A threonine in a surface loop is the landmark of this site on the BFN domain-containing protein from Lactobacillaceae. The starting nanobody surrounds it with aromatic rings and hydrogen bonds, then extends across leucines from helices and strands, bordered by charged residues. All structures and binding effects described here are computed, and only experiments could confirm them.

Target sequence: MKQVAGTILSIDDGTPSFLVTVDQATGKYGFFNTTVSEDKTALASVLDELHNDLAIDLESLRLSELTTCELDAENISLFVFDHVQVDASLESKASAHGLAFVQGNKLHELFHDVKFDAAPVFD

Starting nanobody: QWQLVESGGGLVQAGGSLRLSCTASGFLSDWDDVGWYRQTAGNEREWVAMIFGKGRTFYADSVKGRFTISRDNAKNTVYLQMNSLKPEDTAVYYCAAYSFRSFSESWGQGTPVTVSS

Modelled complex:
Amino acid sequence: MKQVAGTILSIDDGTPSFLVTVDQATGKYGFFNTTVSEDKTALASVLDELHNDLAIDLESLRLSELTTCELDAENISLFVFDHVQVDASLESKASAHGLAFVQGNKLHELFHDVKFDAAPVFD
Amino acid sequence: QWQLVESGGGLVQAGGSLRLSCTASGFLSDWDDVGWYRQTAGNEREWVAMIFGKGRTFYADSVKGRFTISRDNAKNTVYLQMNSLKPEDTAVYYCAAYSFRSFSESWGQGTPVTVSS
């Protein structure tokens, strides 16, 4: 089964944060991911998750970067979205699904093998 | 559901160019992203290029610098300009679009492209 990953970039006063999974057993961060069926595109699969789980306004959504990341020793597509208002309602929905917005400077390990075509370098 | 119709495919020599079109049967404002995909016999569809909403364009590594996606909302059409074509670009090319109103995806029927050596 093919999988696809996604995240949301939020910049607050120049500080980037990303929507990530938080594994409660290990404390490790990951990108959210879903299975791509043969009848759907990877993009459609990710958009369905954002809409169904987080009620993201898709008309406002932008795609900042499309690249790859590693999941279970396989390279899969990674969609990086932005132009999402991050408020208490969204953070609450994210938390209910094991997700949180985390500052990029805490995500160096997660981003180790990810290349952004026009992305800034995280410190 | 909207229907998407691809056109512009055909036979072309290596090094040549083709321009594919993807025209929507409905008003284009109902779909904010369009991608091009290709498929050879016995393989899964491969992503080629994407334009997301009013924003950026994106390309698979295998086509960067050779293919360009563009959008003409007045004509409800998205284009794929394919330059410097190679035999490995031979495939059936499909467009797909996601509707933010119906939260569903539409596919075209495909347009075959053959690049001869």
């Amino acid at each position: 089964m093919k999988q696809v990953a996604g995240t949301i970039l939020s910049i607050d006063d120049g500080t980037p944060s990303f929507l990530v999974t938080v594994d409660q057993a290990t404390g490790k961060y990951g990108f959210f991911n879903t299975t791509v069926s043969e009848d759907k595109t990877a993009l459609a699969s990710v958009l369905d998750e954002l809409h169904n789980d987080l009620a993201i306004d898709l008309e406002s959504l932008r795609l900042s970067e499309l690249t790859t990341c590693e999941l279970d020793a396989e390279n899969i597509s990674l969609f990086v979205f932005d132009h999402v208002q991050v408020d208490a309602s969204l953070e609450s929905k994210a938390s209910a699904h094991g997700l949180a917005f985390v500052q990029g400077n805490k995500l160096h390990e997660l981003f180790h093998d990810v290349k952004f075509d026009a992305a800034p370098v995280f410190d | 559901q909207w229907q998407l119709v691809e056109s512009g495919g055909g036979l072309v020599q290596a090094g040549g160019s083709l321009r594919l079109s993807c025209t929507a049967s409905g008003f284009l404002s109902d779909w904010d992203d369009v991608g091009w995909y290709r498929q050879t016999a016995g393989n899964e569809r491969e992503w080629v290029a994407m334009i997301f909403g009013k924003g950026r364009t994106f390309y698979a590594d295998s086509v960067k610098g050779r293919f360009t996606i563009s959008r003409d909302n007045a004509k409800n059409t998205v284009y794929l300009q394919m330059n410097s074509l190679k035999p490995e670009d031979t495939a059936v090319y499909y467009c797909a679009a996601y509707s933010f109103r119906s939260f569903s995806e539409s596919w075209g029927q495909g347009t075959p492209v053959t690049v001869s050596s």

Residues are numbered sequentially along each chain, not by an antibody scheme. Each mutant is made from, and compared with, the working design, meaning the best design so far.

## D32H

Binder D32, in CDR1, has no steady contact with the target. When it becomes histidine, predicted affinity falls sharply. The mutant cannot be placed reliably on the target, a loss that the contacts do not explain.

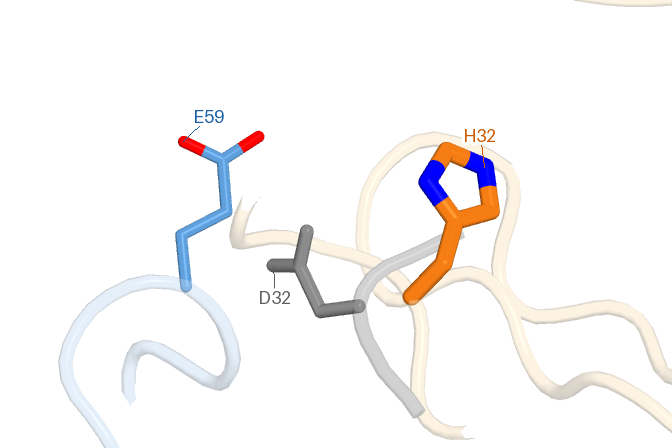
D32H is overlaid on the earlier pose near target E59, with the old side chain gray, the new one orange and the target blue. Only one of the repeated predictions is pictured each time, with dashes for its possible hydrogen bonds; the discussion ignores those that don't recur across predictions.

## F58R

This swap puts arginine in place of CDR2 residue F58, which rests against target L63, E65 and L66. It is expected to reduce affinity greatly, and no dependable binding geometry emerges. In this background, arginine apparently cannot make up for the ring's packing along the strand.

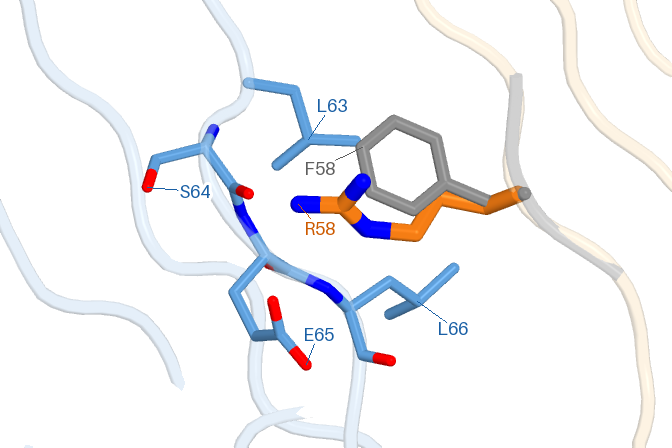
F58R is overlaid on the earlier pose beside target L63, S64, E65 and L66.

## K54S

Serine replaces K54, a CDR2 residue with no lasting target contact. Predicted affinity falls steeply, and the binder's position becomes uncertain. Direct contacts offer no explanation.

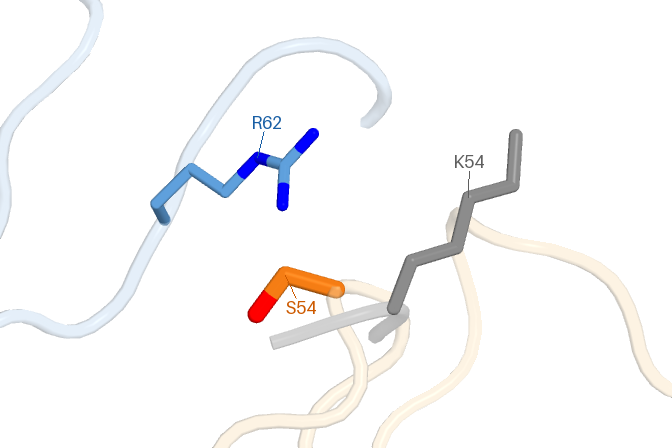
K54S is overlaid on the earlier pose near target R62.

## M50F with E105S

Two swaps come together here: M50F in CDR2 and E105S in CDR3. M50 touches target L43, while E105 lies against T41 and A44 and hydrogen-bonds to the threonine's side chain and backbone. The pair is expected to reduce affinity greatly and yields no convincing complex. A bulky ring at 50 or a shortened side chain at 105 could be responsible, but this mutant cannot separate them.

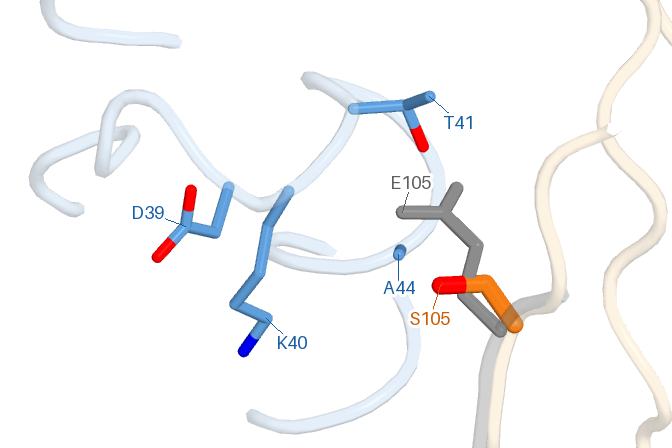
E105S is overlaid on the earlier pose beside target D39, K40, T41 and A44.

## M50I

Binder M50, next to target L43, now changes alone to isoleucine. Predicted affinity falls sharply, with no well-defined pose. Both residues are hydrophobic, so methionine's flexible, unbranched shape may be what suits this space. The starting nanobody remains the working design.

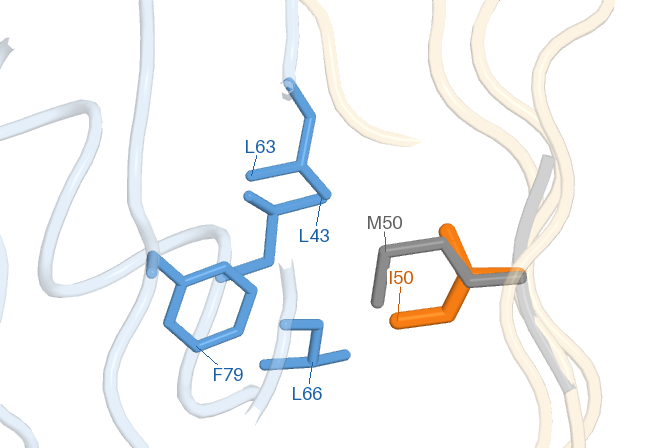
M50I is overlaid on the earlier pose among target L43, L63, L66 and F79.

## F58R with F100Y

F58R is now paired with F100Y in CDR3. Before the swaps, binder F58 covers target L63, E65 and L66, and F100 touches target L58 and E59. Predicted affinity rises, and this mutant becomes the working design.

The binder shifts on the target. Its R58 forms a salt bridge with E65 while still touching L66, and Y100 settles against L47 and L61. Binder F52 leaves L43, L47 and L61 and gains E65, while binder W31 reaches R62 and D33 reaches L63. Since F58R alone is strongly unfavorable, the tyrosine probably supports an arrangement in which arginine can pair with the target's glutamate.

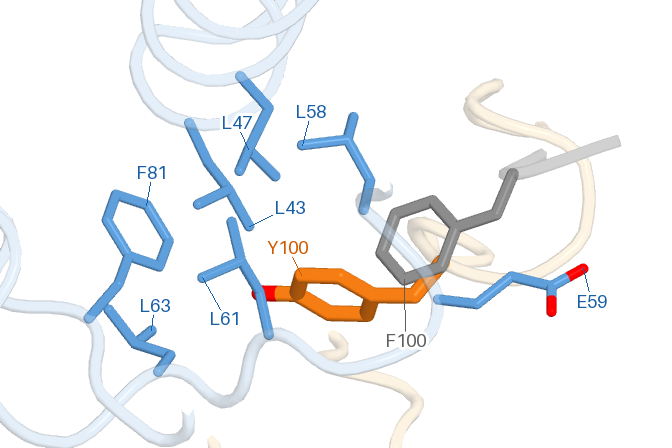
F100Y is shown with target L43, L47, L58, E59, L61, L63 and F81.

## F52M

Methionine replaces CDR2 residue F52, which now lies along the target strand from L63 to L66. The swap is expected to reduce affinity greatly. Methionine keeps only L63 and L66, and binder D33 and M50 both lose touch with target L43. The broad, rigid ring likely covers the strand and steadies its neighbors better than a flexible chain can.

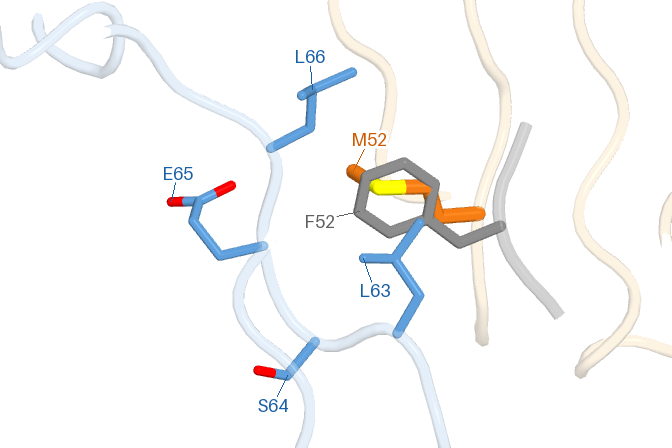
F52M is shown against target L63, S64, E65 and L66.

## W31D

In CDR1, W31 leans on target S60 and R62. Swapping it for aspartate is expected to enhance affinity, and the change is carried forward. D31 stays against R62 and adds a salt bridge, suggesting that an opposite charge suits this arginine better than a large ring. Binder Y100 also gains contact with R62 and a hydrogen bond to the L63 backbone, which may contribute.

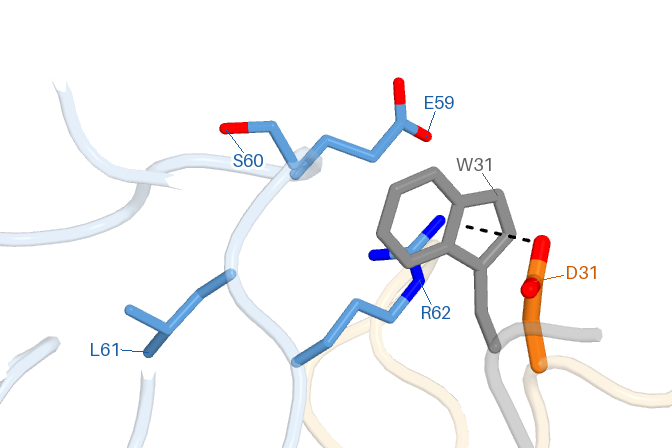
W31D is shown beside target E59, S60, L61 and R62.

## R58K

Binder R58, which pairs with target E65 and touches L66, becomes lysine. Predicted affinity is essentially unchanged, and the working design keeps arginine. Lysine preserves both interactions and hydrogen-bonds to the L66 backbone, so either long, positive side chain seems to serve in this pose.

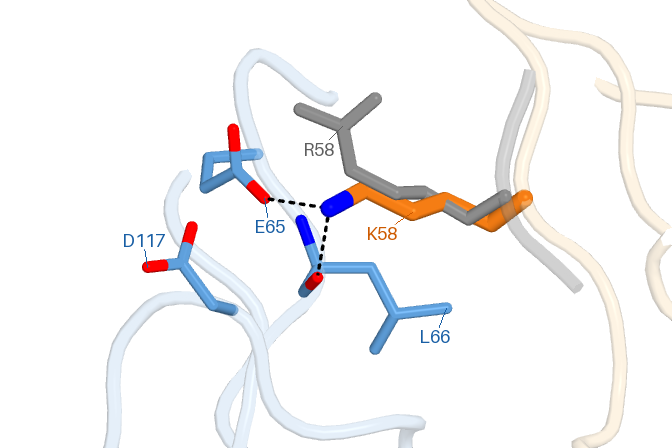
R58K is shown with target E65, L66 and D117.

## D33L

Leucine replaces CDR1 residue D33, which sits against target L43 and L63. Predicted affinity falls steeply, and the model finds no secure placement. Hydrophobic neighbors would seem to suit leucine, so the contacts do not explain this; the larger side chain may simply not fit.

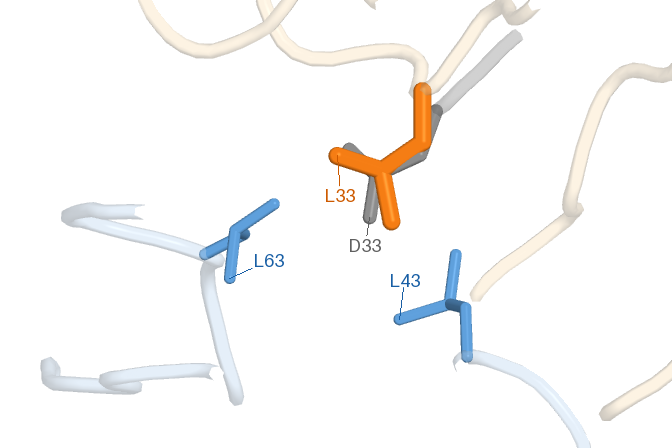
D33L is shown next to target L43 and L63.

## F103S

CDR3 residue F103 contacts target H51, L58 and E59. With serine in its place, predicted affinity rises, and the swap joins the working design. S103 touches only L58, but binder M50 gains packing against target L66 and F79. Removing the ring may let the rest of the interface seat more comfortably.

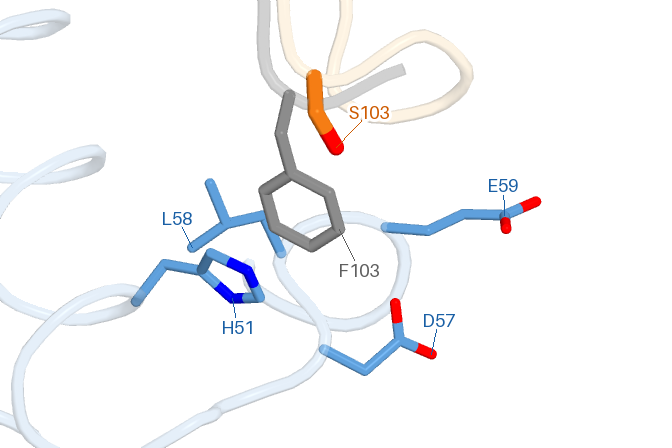
F103S is shown with target H51, D57, L58 and E59.

## E105A

This mutant puts alanine at binder E105, which hydrogen-bonds to target T41 and also touches A44. It is expected to reduce affinity greatly, leaving the bound geometry unresolved. A methyl side chain cannot form hydrogen bonds, so the hold on the threonine loop is probably lost.

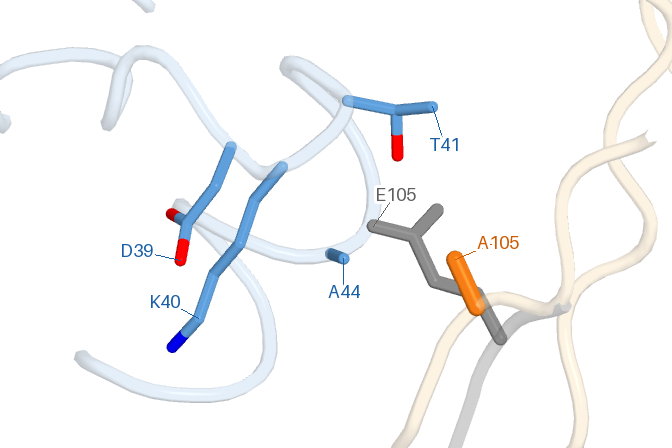
E105A is overlaid on the earlier pose beside target D39, K40, T41 and A44.

## R101N with E105S

The swaps R101N and E105S both lie in CDR3, where R101 only grazes target E59 and E105 engages T41 and A44. Predicted affinity falls sharply, and no reliable complex results. Given the alanine mutant, the loss of E105 is a plausible cause, although an effect of R101N cannot be excluded.

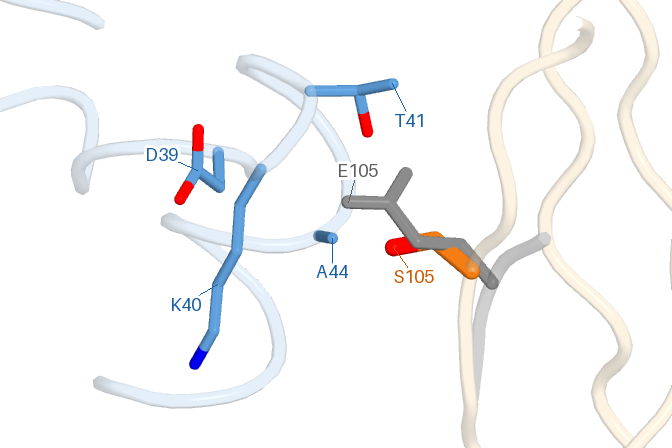
E105S is shown with target D39, K40, T41 and A44.

## Y100T

Binder Y100 lies among target L47, E59, L61 and R62 and hydrogen-bonds to the L63 backbone. Exchanging it for threonine is expected to reduce affinity greatly. The pose becomes uncertain. Threonine retains a hydroxyl but is probably too short to fill the space or reach that backbone.

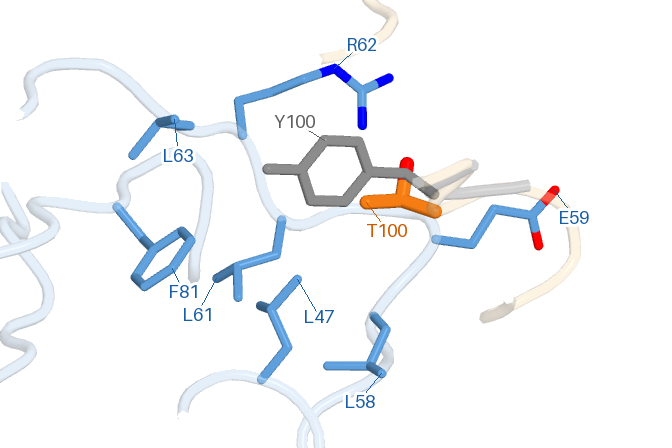
Y100T is shown among target L47, L58, E59, L61, R62, L63 and F81.

## Y100F

Phenylalanine at binder position 100 keeps the ring that meets target L47 and L61 and omits tyrosine's hydroxyl. Predicted affinity falls, though less than with threonine. F100 packs against L47, L61, R62, L63 and F81 but lacks the hydrogen bond to L63. That bond likely accounts for tyrosine's advantage, and Y100 stays.

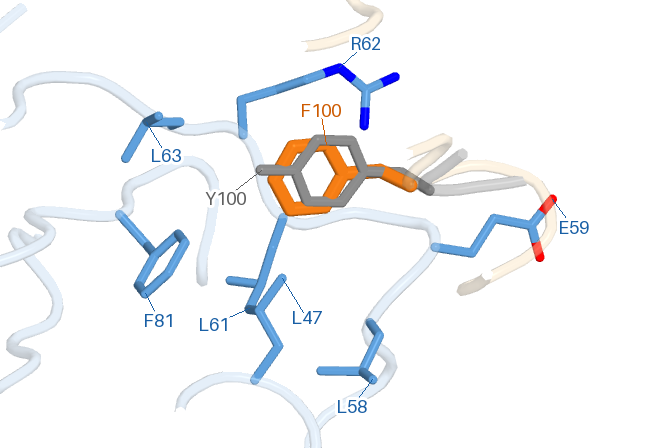
Y100F is shown among target L47, L58, E59, L61, R62, L63 and F81.

## Y98M

Methionine replaces CDR3 residue Y98, which rests on the target's helical residues L43, A44 and L47. Predicted affinity falls steeply, with no trustworthy pose. This nonpolar patch seems to favor a flat aromatic surface over a narrow chain.

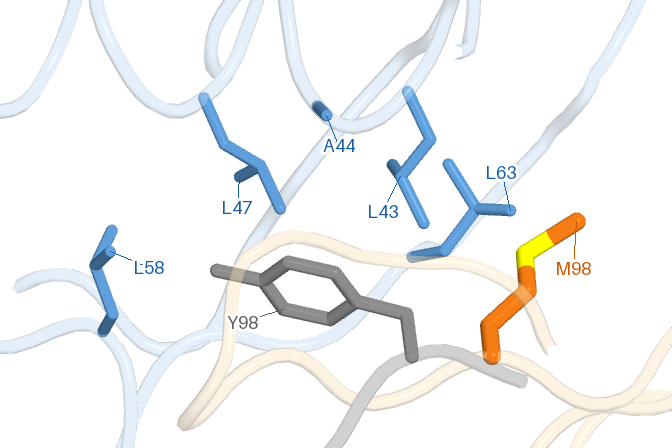
Y98M is shown with target L43, A44, L47, L58 and L63.

## Y100R

Arginine takes the place of binder Y100, with its packing around target L47 and L61 and its hydrogen bond to L63. The swap is expected to reduce affinity greatly. R100 touches L47, L58 and E59 and bonds to the backbones of L58 and L61 instead. Elsewhere, binder D31 loses its packing against R62, D33 against L63 and M50 against L66, while binder K54 comes near the like-charged R62. The new hydrogen bonds apparently cannot offset these disturbances and the cost of a charge among leucines.

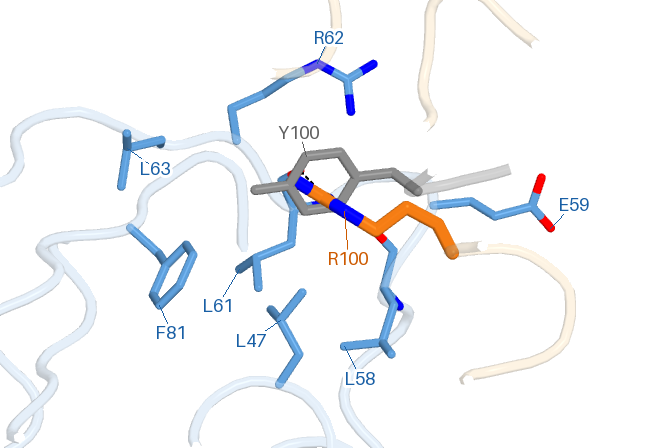
Y100R is shown among target L47, L58, E59, L61, R62, L63 and F81.

## What the predictions favor

The best design of the series carries W31D, F58R, F100Y and F103S, and its predicted affinity is far above that of the starting nanobody. Its interface is modelled with confidence.

Final nanobody: QWQLVESGGGLVQAGGSLRLSCTASGFLSDDDDVGWYRQTAGNEREWVAMIFGKGRTRYADSVKGRFTISRDNAKNTVYLQMNSLKPEDTAVYYCAAYSYRSSSESWGQGTPVTVSS

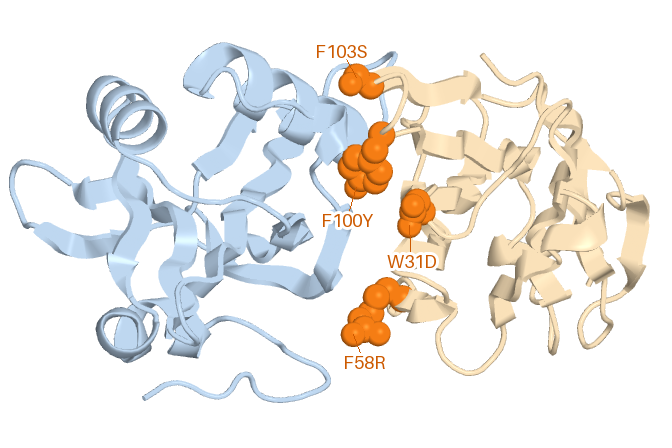
The final complex shows the target in pale blue and the binder in pale orange, with side chains that differ from the start as orange spheres.

The predictions favor an aromatic core on the binder: Y98 on the target's L43, A44 and L47, F52 along the strand from L63 to L66, and Y100 against L47 and L61 with a hydrogen bond to the L63 backbone. Around this core they favor matched polar partners, namely glutamate at 105 for target T41, aspartate at 31 for R62, and arginine or lysine at 58 for E65. The positive charge at 58 shows a benefit only in company with Y100. Position 103 does better with a small serine than with phenylalanine.

The predictions argue against replacing the core rings with flexible, short or charged side chains, shortening E105, or putting branched hydrophobic residues at 33 or 50. They also favor keeping binder D32 and K54, where the tested swaps are costly even though neither residue steadily touches the target in the starting pose.